# Side-chain swaps in a minibinder against a DUF6275 family protein

The target is a DUF6275 family protein from Micrococcaceae, and the sequence used here may be just one domain of it. The site comprises the edge and face of a β-sheet, together with the neighbouring N-terminal helix and loops. All structures and binding effects described below are computational predictions, not measurements.

Target sequence: MSEQDADQFLRKAKDAVITVEYPHHQFIPNELYVVWFCKALGNWKALVSTDVWDGAYWEVTYNGAKQEAYVDTYKKLSNVCIPDRT

Starting sequence of the 92-residue binder: VSERDLERLTRAMRRFARRWRARLRRRRLDRDRWAFTLRLEGGDEDDDILLILDYGAPRPDFDDDEPPRSAADRPNYVGQALRFVRDELRAA

Predicted complex (target, then binder):
């Protein structure tokens, strides 16, 4: 698979995230990046993240046999500091 | 992504190549991205396993205004990618 073919799939992963988050967050492709991508036979998976929404990322999984994609959304709900006693 | 993560992934991909009688190629795509290709025995380019890793991609692990969490709290994306490869090879 060529590098240009890979870029096609990376864009598909970003588009899936854009679709799932619309209209609550209206991402453009340049706001998203693919942390890792893997294609095996007819299936592929990507982890998509962003710099404009700290603590959010998505796993996009494509099943070639069913010709459908699944988007798992992960969002940080809280971050609490608990310091040591001293 | 650290050099340690790249080394870990490379070693794991070499183990997969040996187990599945595949030829491994590692290529740098650009400053921040790496590609791993497994050419399966008897397969053609359409059957290749391809993994792309963005070496310089930021990780969603904490807010800038809060203390950083420990390294153990960061997503294990290398392990996620390896698990996907393993599952697909076993299904084939």
């Amino acid at each position: 698979m060529s590098e240009q073919d890979a870029d096609q799939f990376l864009r598909k992963a970003k588009d899936a995230v854009i679709t799932v988050e619309y209209p609550h967050h209206q991402f453009i492709p340049n706001e998203l990046y693919v942390v890792w991508f893997c294609k095996a036979l007819g299936n592929w998976k990507a982890l998509v993240s962003t710099d404009v929404w700290d603590g959010a990322y998505w796993e996009v999984t494509y099943n070639g046999a069913k010709q459908e994609a699944y988007v798992d959304t992960y969002k940080k709900l809280s971050n609490v500091c608990i310091p040591d006693r001293t | 992504v650290s050099e340690r993560d790249l080394e870990r992934l490379t070693r794991a991909m070499r183990r997969f190549a040996r187990r599945w009688r595949a030829r491994l190629r590692r290529r740098r795509l650009d400053r921040d991205r790496w590609a791993f290709t497994l050419r399966l025995e008897g397969g053609d380019e359409d059957d290749d396993i391809l993994l792309i890793l963005d070496y310089g991609a930021p990780r969603p692990d904490f807010d800038d205004d809060e203390p950083p969490r420990s390294a153990a709290d960061r997503p294990n994306y290398v392990g996620q990618a390896l698990r996907f490869v393993r599952d697909e090879l076993r299904a084939a």

In the starting model, the binder's third strand pairs with the target through backbone hydrogen bonds to V35, F37 and K39. The binder's second helix lies across the target's sheet, over W36 and C38. Each variant is built on the running best and compared with it, and every swap is in the binder.

## The paired strand and its flanking loops

Taken together, I52S and E88Y are a predicted loss for binding. In the third strand, serine keeps the backbone hydrogen bond to the target's F37 but gives up isoleucine's packing against the ring. In the second helix, tyrosine trades glutamate's hydrogen bond to the target's N43 for contact with its L41. Uncovering F37 is a plausible cost, although either swap could be responsible.

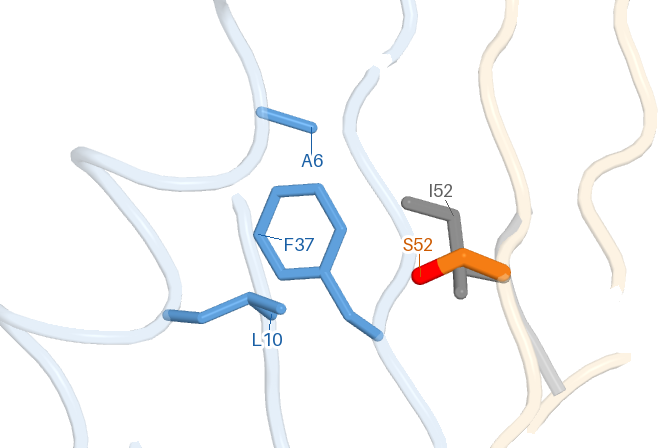
I52S beside the target's A6, L10 and F37, with the old side chain in gray, the new one in orange and target residues in blue. Here and below, any dashes link polar atoms that lie close in one sampled model; some don't hold up in repeat predictions, and the text doesn't count them.

Predicted affinity for the D48G and P58E variant stays about the same. Loop position 48 only grazes the target with either residue. Glutamate at 58 loses proline's contacts with the target's Y33 and D51, which suggests that these contribute little. The starting design remains the running best.

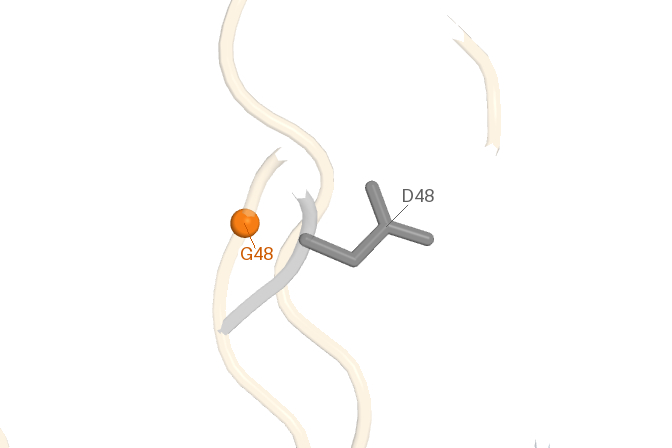
D48G, with no target residue near enough to be drawn.

Carrying E45R, the modelled complex appears about as stable as the running best. Arginine still rests against the target's M1 but lacks glutamate's hydrogen bond to that residue's backbone. This loop position seems to tolerate either charge, and the swap is not retained.

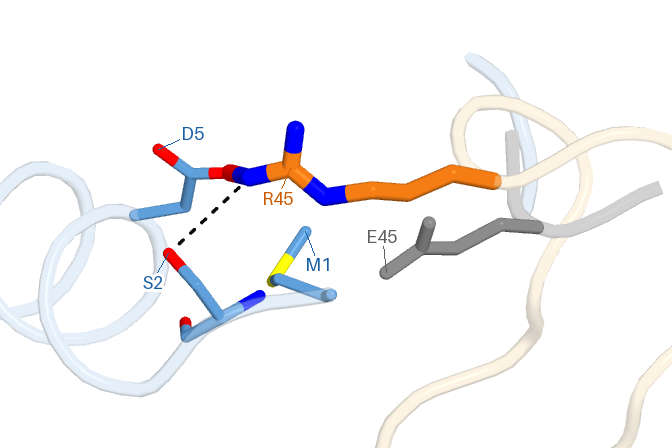
E45R beside the target's M1, S2 and D5.

## The binder's strand and helix at the target's sheet

The pairing of I49F with F84I amounts to a large predicted loss for binding. Phenylalanine at strand position 49 extends from the target's A40 to its L41. At helix position 84, isoleucine keeps the target's C38 and K45 and meets W36, but no longer reaches N43 or W44. A salt bridge to the target's E3 also disappears. A short, branched side chain may cover this surface less well than a flat ring, though the bulk added at 49 could also matter.

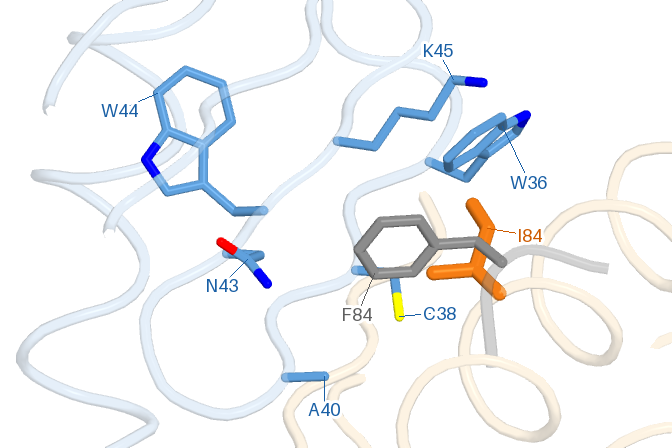
F84I among the target's W36, C38, A40, N43, W44 and K45.

For the I49V and I52M variant, predicted affinity is essentially unchanged. Valine still meets the target's A40, while methionine preserves both the packing and the backbone hydrogen bond at its F37. Both strand positions apparently accept another aliphatic side chain, but neither swap is carried forward.

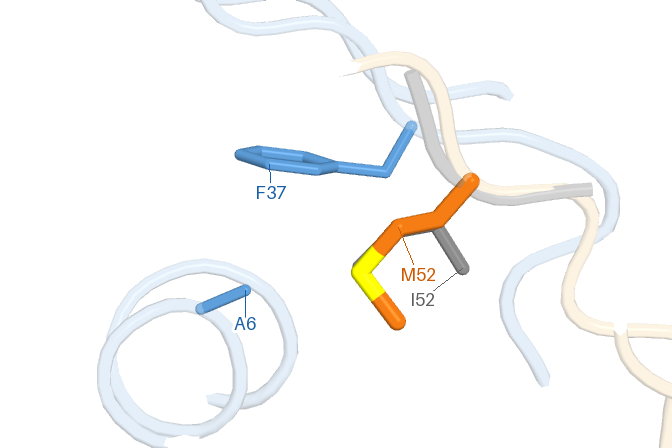
I52M beside the target's A6 and F37.

With I49T and Q80Y, the complex is computed to be less stable than the running best. Threonine resembles the tolerated valine in shape, but it is polar and only brushes the target's A40. In the helix, tyrosine loses glutamine's hydrogen bond to the target's W36 and most of its contact with that residue. Either change could account for the decline.

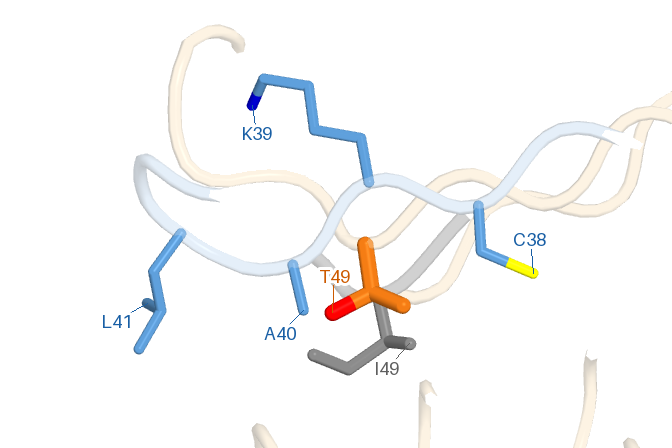
I49T near the target's C38, K39, A40 and L41.

## The loops at either end of the strand

On its own, F62L is a predicted gain for binding. This loop residue makes only glancing contact with the target's D54 before and after the swap, so the contacts do not explain the result. The variant becomes the running best.

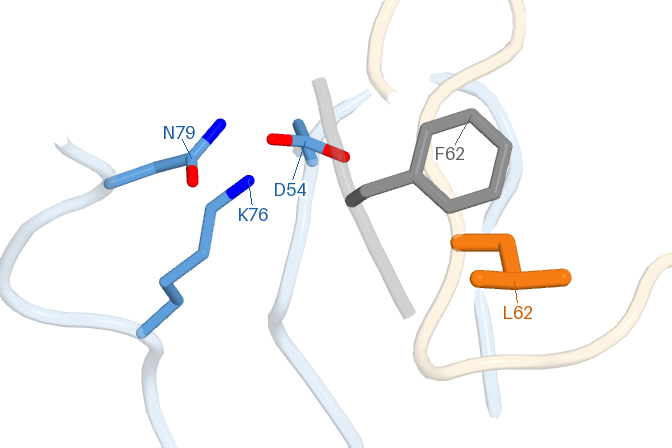
F62L near the target's D54, K76 and N79.

Predicted affinity for the E45L and A57I variant goes down. Leucine at 45 preserves the backbone hydrogen bond to the target's M1. Isoleucine at 57, however, loses alanine's contact with the target's Y33, and the binder's adjacent P58 loses its hydrogen bond to the same tyrosine. The larger residue may fit this loop poorly, although it is not tested alone.

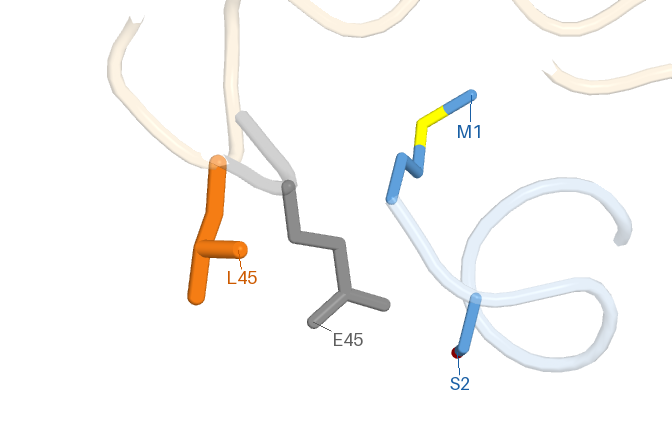
E45L beside the target's M1 and S2.

Carrying D54S and L62H, the modelled complex appears less stable than the running best. At the end of the strand, serine keeps the backbone pairing with the target's V35 and adds a hydrogen bond to the backbone of V34. Histidine at 62 has no lasting contact with the target, and the binder's Q80 loses a hydrogen bond to the target's E59. The contacts offer no clear cause, and the running best still carries F62L alone.

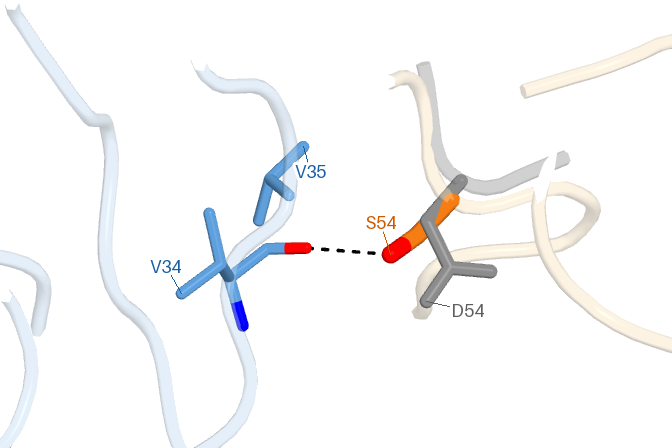
D54S beside the target's V34 and V35.

## The helix over W36 and C38 of the target

In combination, F84Y and E88Q are a predicted gain for binding. Tyrosine keeps an aromatic ring against the target's W36, C38 and K45, though contact with W44 lapses. Glutamine stays against the target's A40 but drops the charge and the hydrogen bond to N43. Neither residue acquires a new partner, so the source of the gain is unclear. Both swaps join the running best.

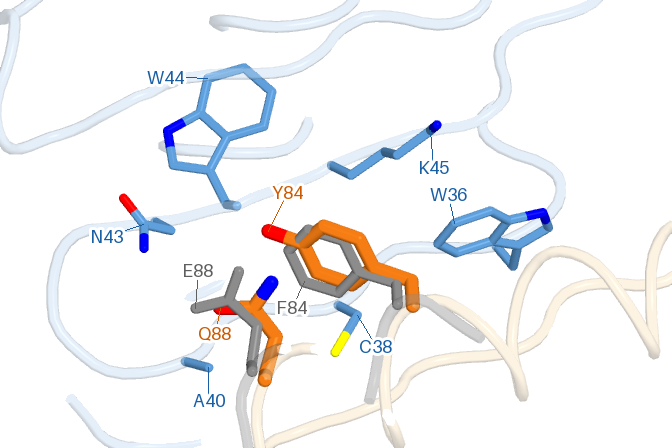
F84Y and E88Q with the target's W36, C38, A40, N43, W44 and K45.

Predicted affinity for the D48M and A81Q variant falls sharply. Methionine reaches from its loop to the target's M1. Glutamine replaces an alanine seated against the target's W36, extending to C38 and forming a hydrogen bond with the backbone of F37. Yet the binder settles in a different position, and its Y84 comes off W36. The longer side chain at 81 may be prying the helix from the sheet, though D48M could contribute.

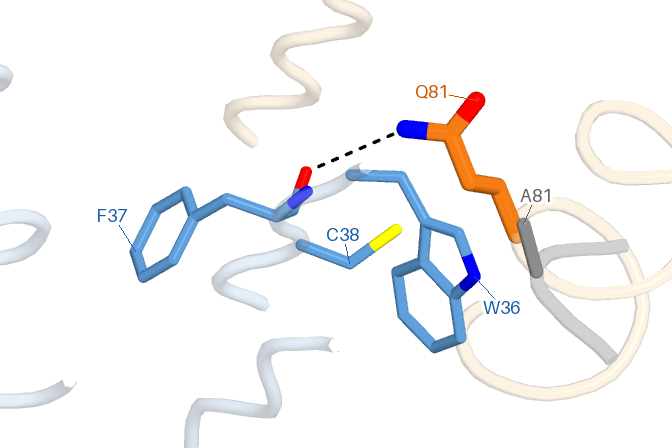
A81Q beside the target's W36, F37 and C38.

With L53Y and Y77P, the complex is computed to be more stable than the running best. Tyrosine at strand position 53 lies against the target's W36, which leucine scarcely reached. Proline at helix position 77 keeps contact with the target's V35, adds L47 and forms a backbone hydrogen bond to W36. The binder's nearby loop gains contacts with the target's S49, T50 and Y57, while a salt bridge to its D7 is lost. In effect, an aromatic partner for W36 moves from helix to strand, perhaps allowing a closer fit. The credit cannot be divided, and both swaps are carried forward.

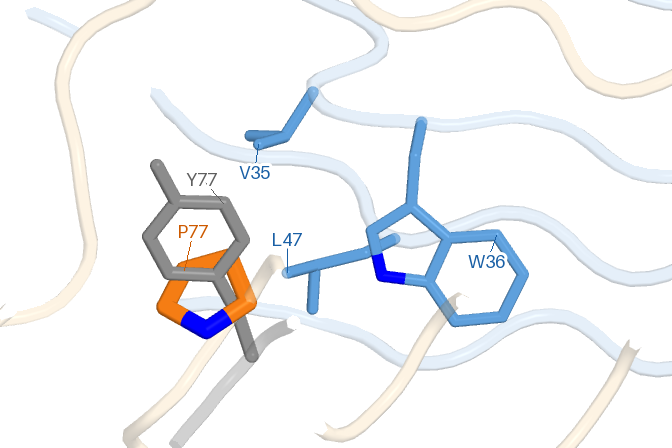
Y77P beside the target's V35, W36 and L47.

## The margins of the interface

As a pair, P58A and R83A are predicted to make little difference to binding. Alanine at 58 gives up proline's contacts with the target's Y33, S49, T50 and D51, and helix position 83 engages the target with neither residue. A new salt bridge between the binder's R69 and the target's D51 may compensate, but proline again looks dispensable. The running best is unchanged.

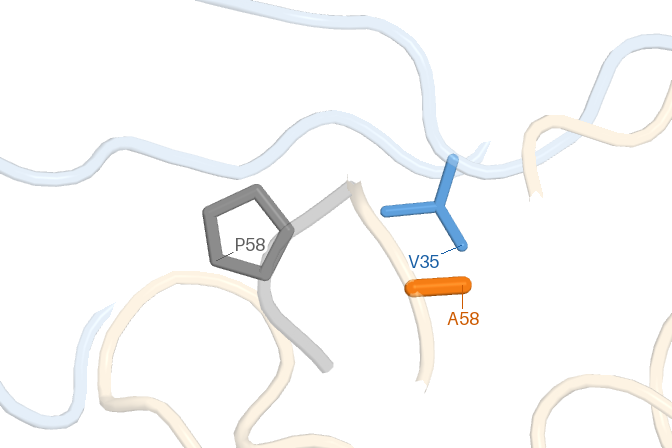
P58A near the target's V35, with the old binder superimposed on the new pose.

Predicted affinity for the L29Q and I52A variant drops steeply. In the first strand, glutamine loses leucine's contact with the target's E3. Alanine at 52, like serine earlier, keeps the backbone bond to the target's F37 but leaves its ring, and loop contacts with the target's Y33, S49 and T50 also suffer. Given the tolerance of methionine, position 52 seems to need a sizeable hydrophobic side chain, although no variant changes it alone.

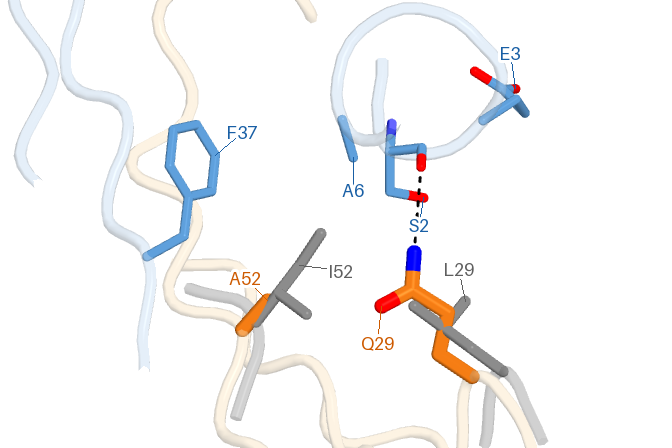
I52A and L29Q with the target's S2, E3, A6 and F37.

Carrying D48V and L50F, the modelled complex appears less stable than the running best. Valine remains as peripheral as aspartate. Phenylalanine keeps the strand's backbone bond to the target's K39 and presses against its M1, E3 and A6, while the binder's E45 loses its backbone bond to M1. The ring may crowd the target's N-terminus, or the loop may accommodate valine poorly.

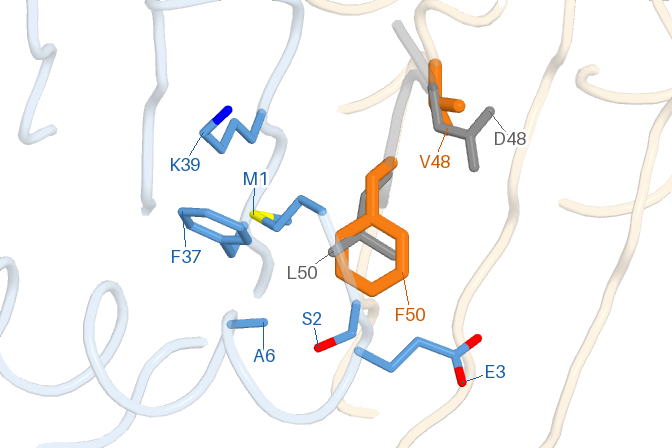
L50F and D48V with the target's M1, S2, E3, A6, F37 and K39.

## Around W36 and K39 of the target

The combination of L51Y and P77R is a large predicted loss for binding. Tyrosine at strand position 51 keeps the target's W36 and adds C38. Arginine at 77 forfeits proline's contacts with the target's V35 and L47 and its hydrogen bond to W36, and the binder moves on the target. A long, charged side chain probably suits this nonpolar patch poorly, and the larger residue at 51 may add crowding.

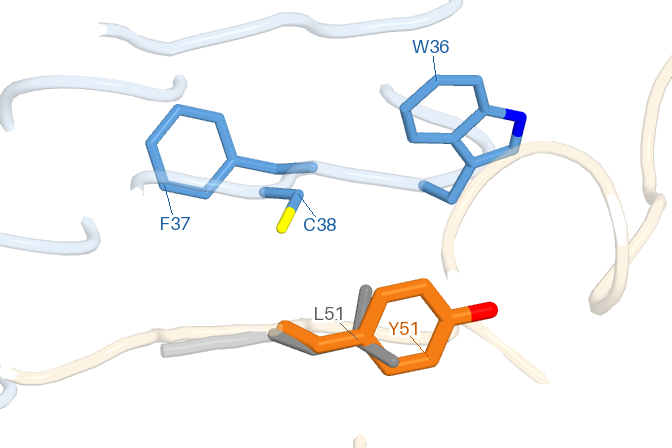
L51Y beside the target's W36, F37 and C38.

For the A81Y variant, predicted affinity goes down markedly. Tyrosine touches the target's C38 instead of its W36, and the binder's L51 also loses contact with W36. Here the swap is isolated, and it agrees with the glutamine variant: there appears to be room for only a small side chain where the helix meets the tryptophan.

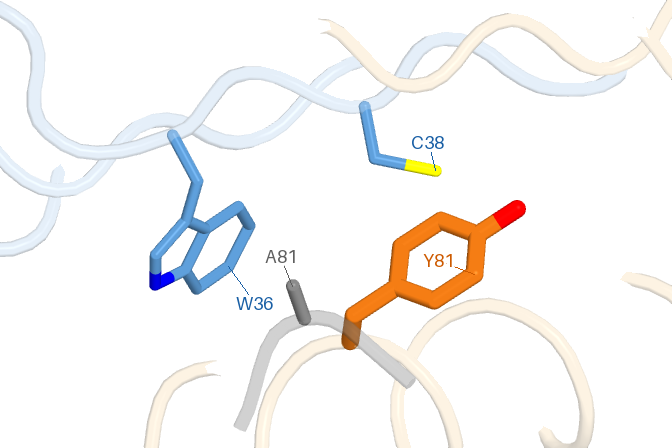
A81Y beside the target's W36 and C38.

With D46T and L50E, the complex is computed to be about as stable as the running best. Loop position 46 stays at the fringe. Glutamate at 50 retains the backbone bond to the target's K39 and forms a hydrogen bond with the backbone of M1, perhaps offsetting lost contacts elsewhere, including a salt bridge to the target's E3. Position 50 evidently need not be hydrophobic, but neither swap is kept.

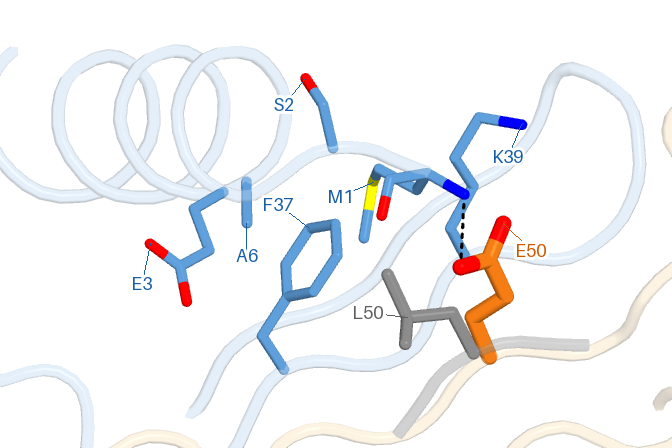
L50E among the target's M1, S2, E3, A6, F37 and K39.

## What the target wants from a binder

The best design overall carries L53Y, F62L, Y77P, F84Y and E88Q. It is predicted to bind far better than the starting design, and its interface is modelled with confidence.

Final sequence: VSERDLERLTRAMRRFARRWRARLRRRRLDRDRWAFTLRLEGGDEDDDILLIYDYGAPRPDLDDDEPPRSAADRPNPVGQALRYVRDQLRAA

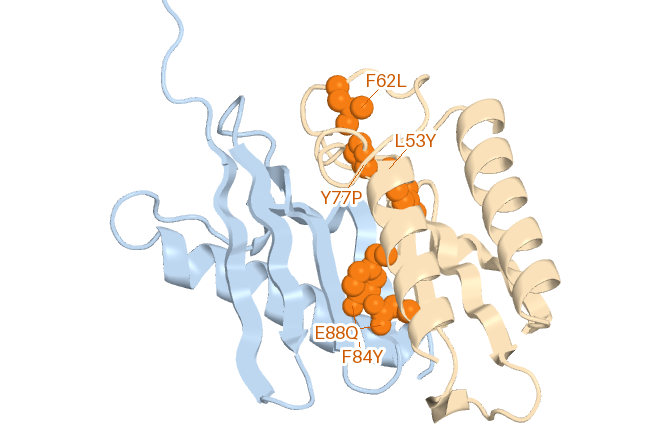
The whole final complex, with the target in pale blue, the binder in pale orange and side chains that differ from the start as orange spheres.

The predictions favor a strand that pairs through binder positions 50, 52 and 54 with the target's K39, F37 and V35. Along it, they favor isoleucine or methionine at 52 against the target's F37, and isoleucine or valine at 49 against its A40.

The target's W36 is the hub of the side-chain contacts, surrounded by the binder's L51, Y53, P77, Q80, A81 and Y84. The clearest preference is for a small residue at 81. The models also favor an aromatic ring at 84, accompanied by glutamine at 88, and tyrosine at 53 together with proline at 77. Leucine at 62 helps for reasons the contacts do not reveal, while binder positions 45, 58 and 83 appear permissive.

The predictions argue against bulk at binder position 81 and, less certainly because the swaps came in pairs, against small residues at 52, arginine at 77 and new aromatic rings at 49, 50 or 51. Extra contacts bring no predicted benefit in the variants where they come at the expense of the fit around the target's W36.